# Substitutions in an antibody Fv modelled against a DUF1659 protein

The target was a DUF1659 domain-containing protein from Limosilactobacillus, and the sequence used may represent one domain of it. The site consisted of strands and adjoining loops bearing several basic side chains.

Target sequence: MVRQFKSGKIQLTMVSEAHPKGIKRTFNNVIADVEEEQITTLGHAIEALSGEQFSGANIINNDQVTFA

Starting Fv: VH: QVQLVQSGAEVKKPGASVKVSCKASGYTFTDHIMHWVRQAPGQGLEWMGTIDPGDGETNYAQKFQGRVSMTRDTSTSTVYMELSSLRYEDTAVYYCARQFNILIGPGLTEEINALDYWGQGTLVTVSS VL: QSVLTQPASVSGSPGQSITISCTGTSSDVEDLGYVSWYQQHPGKAPKLMIYEDNKRPSGVSSRFSGSKSGNTASLTISGLQAEDEADYYCFSKYDDTTSVFGGGTKLTVL

Modelled complex:
């Protein structure tokens, strides 16, 4: 069995007065094995540009599995 | 220039199936989610679902679950929507529409839940 | 019935401003995500007018503006013109994987 990373996404949950329960902003073409520091760096960059508050993230990996 | 060109009008009987195609050009086909939207005569727009042309993943509105199938062919940059067990109320214009993306870094894009380019529409008439 | 409620029709005179509302009907008012707006003339495909509540795509007149407060989004058309007579739809996420259109609003220019 071979498992191979194909693509990744990250969903940031951003909180604002307009979205007090949070809204998801979805980013494509994310690398495999995203680390905490990379996630928080992106979250804080979006805060700085949008004025929203970064409150969490979901990491989505798409792996392909093939069998010999 | 972005273009979405759909297949021609269809006339079907109740109980049949229809398969509508949407050929994309002018952009990287696998970078944008494709939506399907229909509009019955004199009625509003109704969202049917999406296909991600990169991996073939689909999401369908509950109303169409079990009757709709969306597929794609990356070699021809074409998406397909098939609706089965047709009823008279399925008479509508069927649109494909591309999801908007914003480039925010080298290769990194943000999905925007908005439909920036639309096909010309395909009239499907269900009659006996 | 749509989970996004729009008035069935609105009307205005040339040169006036009009506003079309789009309200989430769920009890979770703050679940209304980013809203986009579409203009549709008879026999034509819809055209994107506003995305992310208040942003205009290139080529859309600055007479069109969007806003959102709570669970209600609004499309405002200033300096109303005859060619603005069309149907208008809002569009937003229903959940993480699905989306929904509002019921549509017919704008008549008198």
């Amino acid at each position: 069995m071979v498992r191979q990373f194909k693509s990744g996404k990250i969903q940031l949950t951003m909180v604002s007065e307009a979205h007090p329960k949070g809204i998801k902003r979805t980013f494509n073409n994310v690398i495999a094995d995203v680390e905490e520091e990379q996630i928080t760096t992106l979250g804080h960059a979006i805060e700085a540009l949008s004025g929203e508050q970064f409150s969490g993230a979901n990491i989505i990996n798409n792996d392909q599995v093939t069998f010999a | 220039q972005v273009q979405l060109v759909q297949s021609g009008a269809e006339v079907k009987k109740p109980g049949a199936s229809v398969k509508v195609s949407c050929k994309a050009s002018g952009y990287t086909f696998t970078d944008h989610i494709m939506h399907w939207v229909r509009q019955a005569p004199g009625q509003g727009l109704e969202w049917m679902g999406t296909i991600d042309p990169g991996d073939g993943e689909t999401n369908y509105a509950q109303k169409f679950q079990g009757r709709v199938s969306m597929t794609r062919d990356t070699s021809t940059s074409t998406v397909y929507m098939e609706l089965s067990s047709l009823r008279y109320e399925d008479t509508a214009v069927y649109y494909c529409a591309r999801q908007f993306n914003i480039l925010i870094g080298p290769g990194l894009t943000e999905e925007i839940n908005a439909l920036d380019y639309w096909g010309q529409g395909t009239l499907v008439t269900v009659s006996s | 019935q749509s989970v996004l409620t729009q008035p069935a029709s609105v009307s205005g005179s040339p040169g006036q401003s009009i506003t079309i509302s789009c309200t989430g009907t769920s009890s979770d008012v703050e679940d209304l995500g980013y809203v986009s707006w579409y203009q549709q003339h008879p026999g034509k495909a819809p055209k994107l007018m506003i995305y992310e509540d208040n942003k205009r795509p290139s080529g859309v007149s600055s007479r069109f503006s969007g806003s959102k407060s709570g669970n209600t989004a609004s499309l405002t058309i200033s300096g109303l013109q005859a060619e603005d007579e069309a149907d208008y739809y809002c569009f937003s996420k229903y959940d993480d994987t699905t989306s929904v259109f509002g019921g549509g609003t017919k704008l008549t220019v008198l």

All structures were computed, and every verdict on binding came from a prediction about the interface, not from a measurement. Binder residues are marked HC (heavy chain) or LC (light chain) and numbered sequentially along each chain, not by an antibody scheme.

In the starting model, CDR-H3 lay along target residues R25 to N29, while the LC met target H19, I23, K24 and E52. Each round modified the incumbent, the best design up to that point, and substitutions were carried forward only if they improved on it.

## The heavy-chain loops and the target strands

Round 1 tested HC E57->N, and the predicted effect was neutral. Neither residue held a steady target contact from this CDR-H2 position, so removing the charge had no evident interaction to disturb. Elsewhere, HC T109 gained a hydrogen bond to target N28.

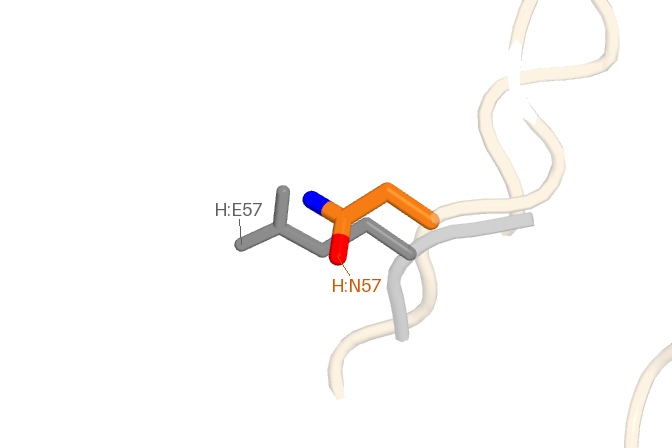
HC E57->N is shown with the old side chain gray and the new one orange; target residues, blue in close-ups, are too distant to appear here. Each close-up shows one of several predicted models, with close polar atoms joined by dashes; the text goes by what most predictions agree on, which may be fewer bonds.

In round 2, HC E111->W had a negative predicted effect. This CDR-H3 glutamate had formed a salt bridge with target K9, hydrogen-bonded to N28 and rested against T26 and N28. Tryptophan kept the main-chain hydrogen bond with target T26 and lay against K9 and N28, but lost the polar side-chain interactions. Aromatic bulk was apparently a poor exchange for a charge partner to the lysine.

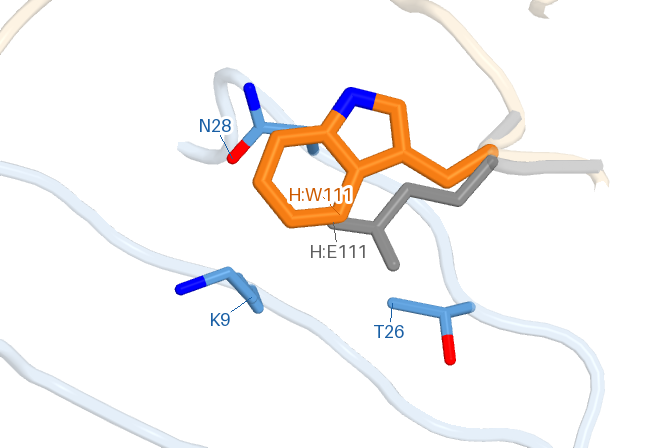
HC E111->W is shown with target K9, T26 and N28.

HC D55->N, in round 3, was predicted to make little difference. The CDR-H2 aspartate had hydrogen-bonded to target N62, which the asparagine only grazed, and LC D31 gained contact with target P20. The lost bond seemed dispensable in this setting.

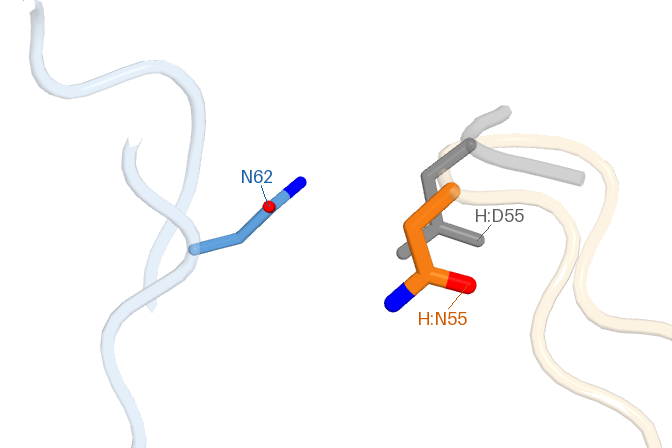
HC D55->N appears beside target N62.

The predicted effect of HC N101->Y in round 4 was also neutral. Both residues only brushed target N28, so the larger ring added no substantial contact from this part of CDR-H3.

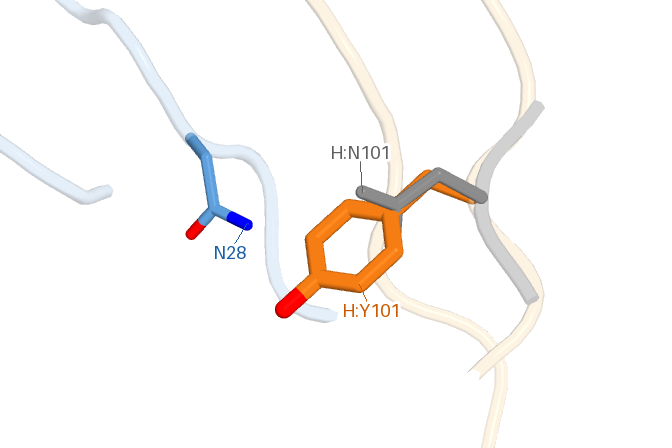
HC N101->Y is drawn with target N28.

Round 5 introduced HC G107->D, with a negligible predicted effect. This CDR-H3 position hydrogen-bonded to target N29 through its backbone, which aspartate did just as glycine had. The added carboxylate found no steady partner.

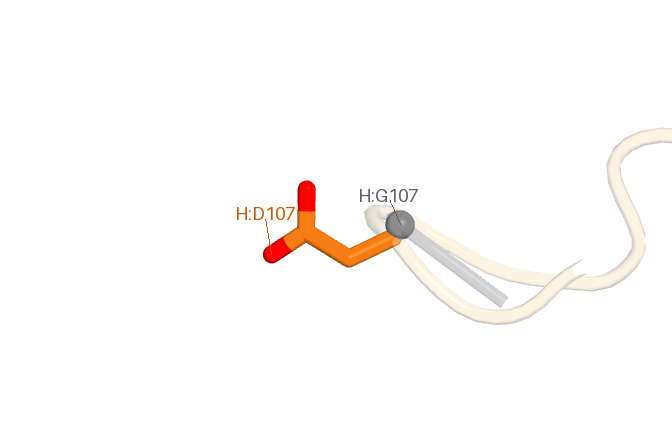
HC G107->D is shown with no target residue near enough to draw.

For HC E110->S, in round 6, the predicted effect was strongly negative. The CDR-H3 glutamate had lain against target R25 and F27 and formed a salt bridge with R25. The serine variant could not be placed on the target with confidence, so its contacts could not be read. A short, uncharged side chain would plausibly have forfeited both the packing and the ion pair.

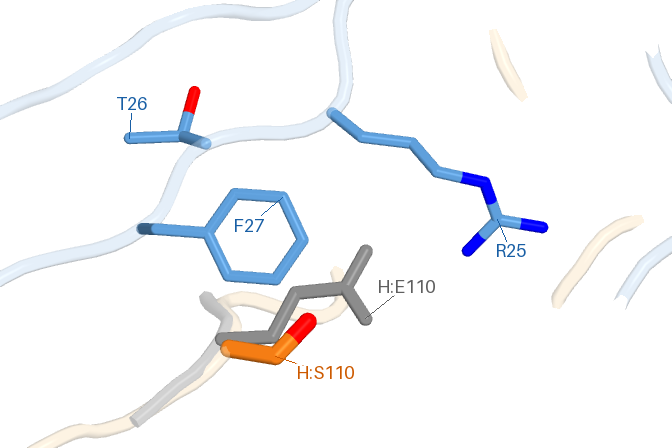
HC E110->S is shown with target R25, T26 and F27.

## The light-chain loops and the surroundings of target H19 and R25

Round 7 combined LC D31->W + Y34->F in CDR-L1, and the predicted effect was neutral. LC D31 had only skimmed target K21, and tryptophan made no lasting contact. Phenylalanine lost the tyrosine's hydrogen bond to target E52, but stayed against H19 and I23 and also reached R25. LC E52 gained a salt bridge with that arginine, while the like-charged LC K55 came close to it. These gains and losses may have cancelled.

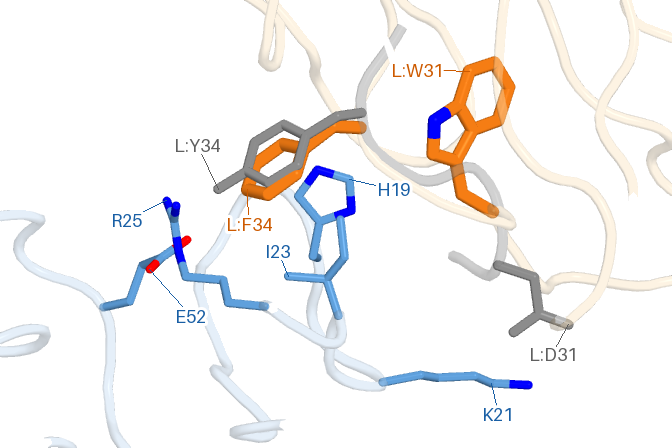
LC D31->W + Y34->F is shown with target H19, K21, I23, R25 and E52.

LC G33->K + Y34->R followed in round 8 and had a negative predicted effect. Lysine settled against target I23, which glycine had scarcely reached. Arginine hydrogen-bonded to the backbone of target K24, but gave up the tyrosine's packing with H19 and I23 and its bond to E52, and put positive charge near R25. Lost aromatic packing and repulsion were plausible causes, although neither substitution was tested alone.

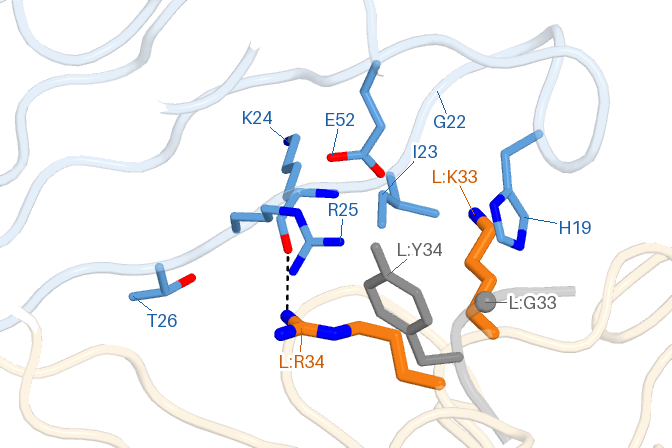
LC G33->K + Y34->R appears among target residues including H19, I23, K24, R25 and E52.

In round 9, LC D28->I left the prediction essentially unchanged. Neither the acidic nor the hydrophobic side chain engaged the target steadily from this CDR-L1 position.

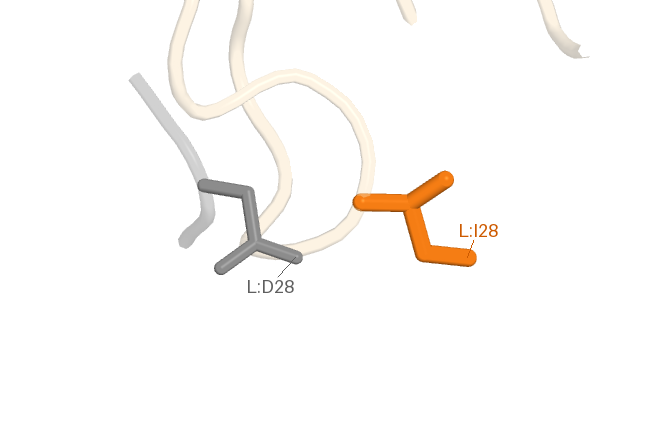
LC D28->I is shown with the old binder laid onto the new pose and no target residue in range.

Round 10 tested HC E110->Q, for which the predicted effect was negative. Glutamine stayed against target F27 but lost both the salt bridge and the packing with R25. New hydrogen bonds from HC D55 to target S7 and from LC Y34 to target R25 did not make up the difference. Together with the larger penalty for serine, this suggested that both the length and the charge of glutamate contributed.

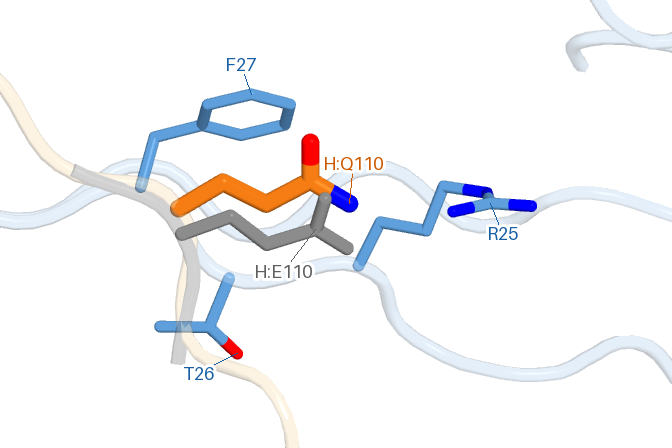
HC E110->Q is drawn with target R25, T26 and F27.

LC D53->E gave a neutral predicted effect in round 11. The longer CDR-L2 side chain turned a marginal contact with target H19 into packing and a hydrogen bond. However, the framework residue LC K68 lost its own bond to H19 and bonded to the backbone of target A18 instead, so interactions seemed to have been redistributed without net gain. The starting design remained the incumbent.

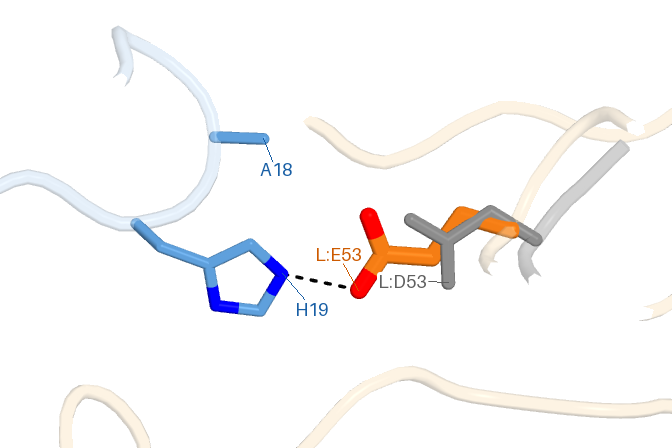
LC D53->E appears with target A18 and H19.

## CDR-H3 along target T26 to V30

Round 12 paired HC L108->M + T109->H; the predicted effect was positive, and this variant became the incumbent. Leucine had made only glancing contacts with target F27 to V30, whereas the flexible methionine lay against the F27 ring. Histidine preserved the main-chain pairing with target N28 and added a backbone-mediated hydrogen bond to it. HC E111 gained packing with target K9 but lost its bond to N28, and HC D55 bonded to target S7. A closer fit of the loop may have been responsible, but neither substitution could be credited separately.

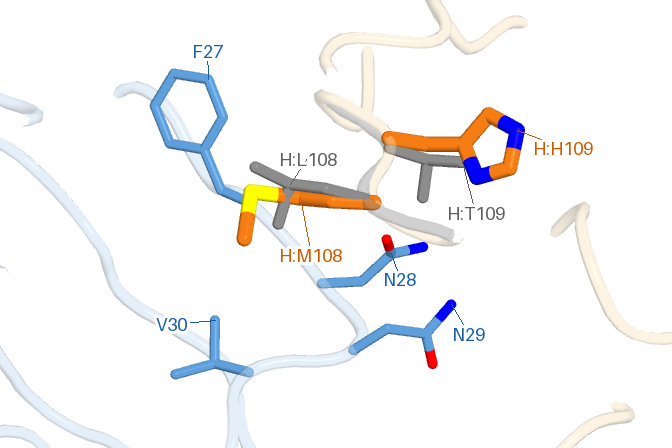
HC L108->M + T109->H is shown with target F27, N28, N29 and V30.

In round 13, HC G107->K had a positive predicted effect and was carried forward. The backbone hydrogen bond to target N29 persisted and no new contact appeared, so the contacts did not explain the gain. Aspartate had been neutral here, albeit in an earlier background, which suggested that simply replacing glycine was not enough.

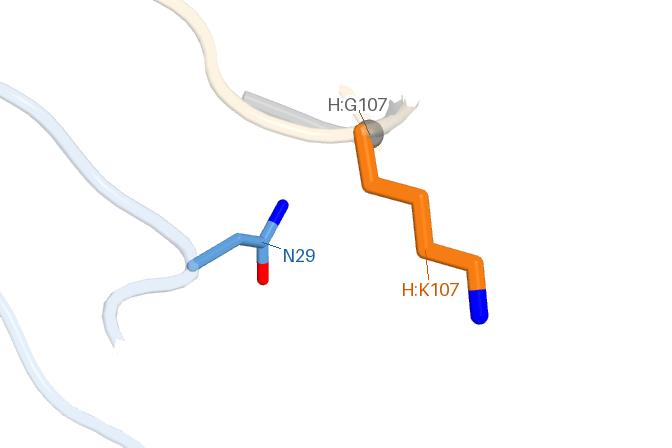
HC G107->K is drawn beside target N29.

The predicted effect of HC E111->Q, in round 14, was strongly negative. Glutamine retained the main-chain bond with target T26 and contact with N28, but lost the K9 salt bridge and the packing against K9 and T26. HC H109 also lost its added bond to target N28, and HC E57 lost contacts it had by then formed with target N62. Because glutamine is close to glutamate in size, and tryptophan had also been unfavorable, the negative charge was the likely requirement.

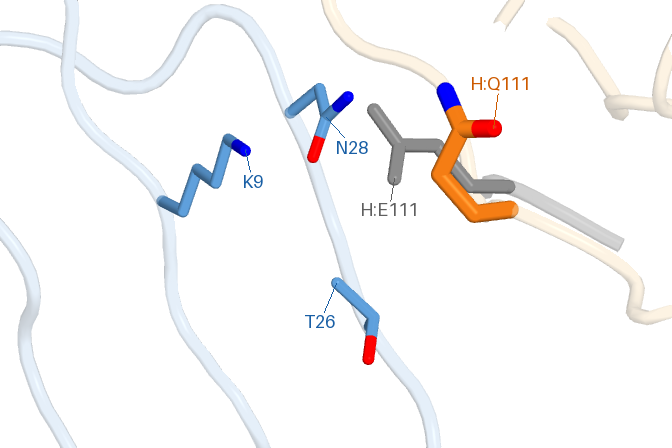
HC E111->Q appears with target K9, T26 and N28.

## The light chain around target I23 to R25

Round 15 introduced LC Y34->W, which had a positive predicted effect and entered the incumbent. Tyrosine had rested against target H19 and I23. Tryptophan kept those contacts, extended to R25 and hydrogen-bonded to the K24 backbone, presumably through its indole NH. LC E52 gained a salt bridge with target R25, although LC K55 also approached that arginine.

In the earlier paired substitutions, phenylalanine had offered similar packing without the backbone bond, and arginine the bond without the packing. Tryptophan may have been favored because it supplied both.

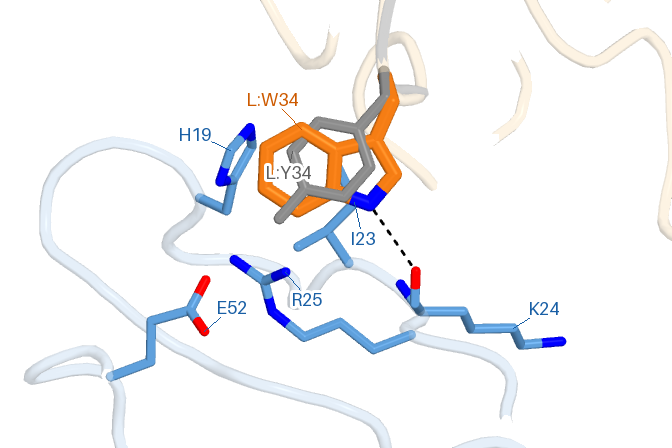
LC Y34->W is shown with target H19, I23, K24, R25 and E52.

For HC D31->L + LC W34->S, in round 16, the predicted effect was strongly negative. The CDR-H1 substitution merely exchanged a faint contact with target N28 for one with N29. Serine at LC 34 made no steady target contact, abandoning the packing against H19, I23 and R25 and the bond to K24, and several CDR-H3 contacts shifted as well. Removal of the indole was the more likely cause, though the pairing left this unproven.

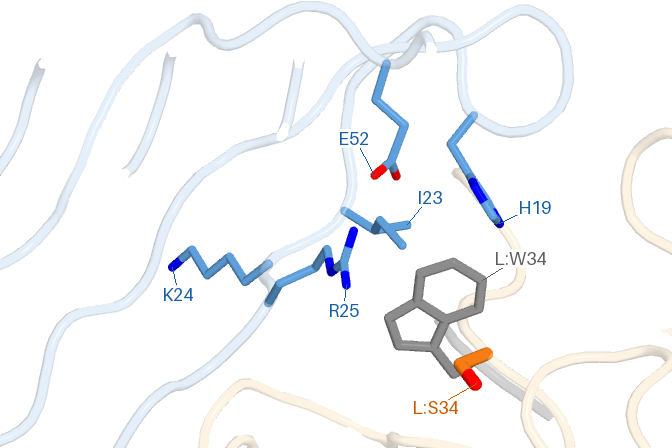
LC W34->S is drawn with target H19, I23, K24, R25 and E52.

Round 17 tested LC D96->Y; the predicted effect was neutral, and the incumbent stood. The CDR-L3 aspartate had formed a salt bridge with target K24, whereas tyrosine only grazed Q11. This ion pair appeared to matter much less than those made by CDR-H3.

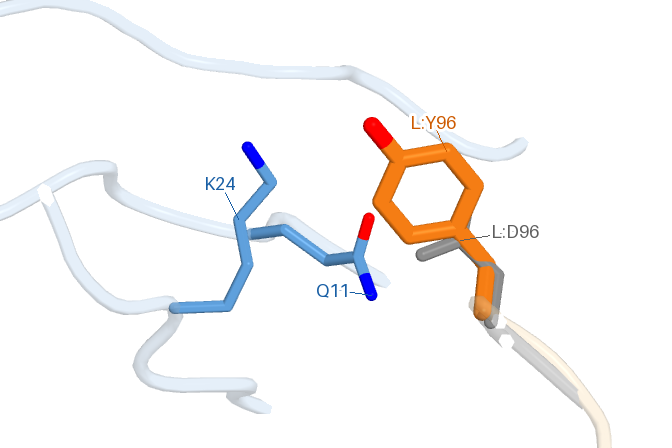
LC D96->Y appears with target Q11 and K24.

## The interface as a whole

The best design was the incumbent from round 15, carrying HC G107->K + L108->M + T109->H and LC Y34->W. Their combined predicted effect relative to the start was strongly positive, and the interface was modelled with confidence.

Final Fv: VH: QVQLVQSGAEVKKPGASVKVSCKASGYTFTDHIMHWVRQAPGQGLEWMGTIDPGDGETNYAQKFQGRVSMTRDTSTSTVYMELSSLRYEDTAVYYCARQFNILIGPKMHEEINALDYWGQGTLVTVSS VL: QSVLTQPASVSGSPGQSITISCTGTSSDVEDLGWVSWYQQHPGKAPKLMIYEDNKRPSGVSSRFSGSKSGNTASLTISGLQAEDEADYYCFSKYDDTTSVFGGGTKLTVL

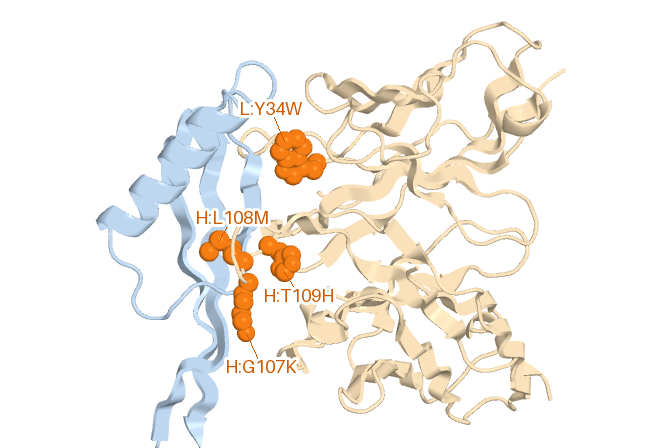
The whole final complex is shown with the target pale blue, the binder pale orange and the side chains that differ from the start as orange spheres.

The predictions favored a binder that ran CDR-H3 along the target strand, pairing backbones at target T26 and N28, with glutamates at HC 110 and HC 111 facing target R25 and K9, respectively. At LC 34 they favored a large aromatic side chain able to cover target H19, I23 and R25 while donating a hydrogen bond to the K24 backbone. Methionine at HC 108, against target F27, and histidine at HC 109 were favored as a pair, and lysine at HC 107 was preferred for reasons the contacts did not reveal.

HC 55, 57 and 101 and LC 28, 53 and 96 tolerated the substitutions tried, without predicted benefit. The changes to avoid, according to the predictions, were replacing either of the two CDR-H3 glutamates with an uncharged residue, even glutamine, and, on the evidence of paired substitutions, putting a small or positively charged side chain in place of the ring at LC 34.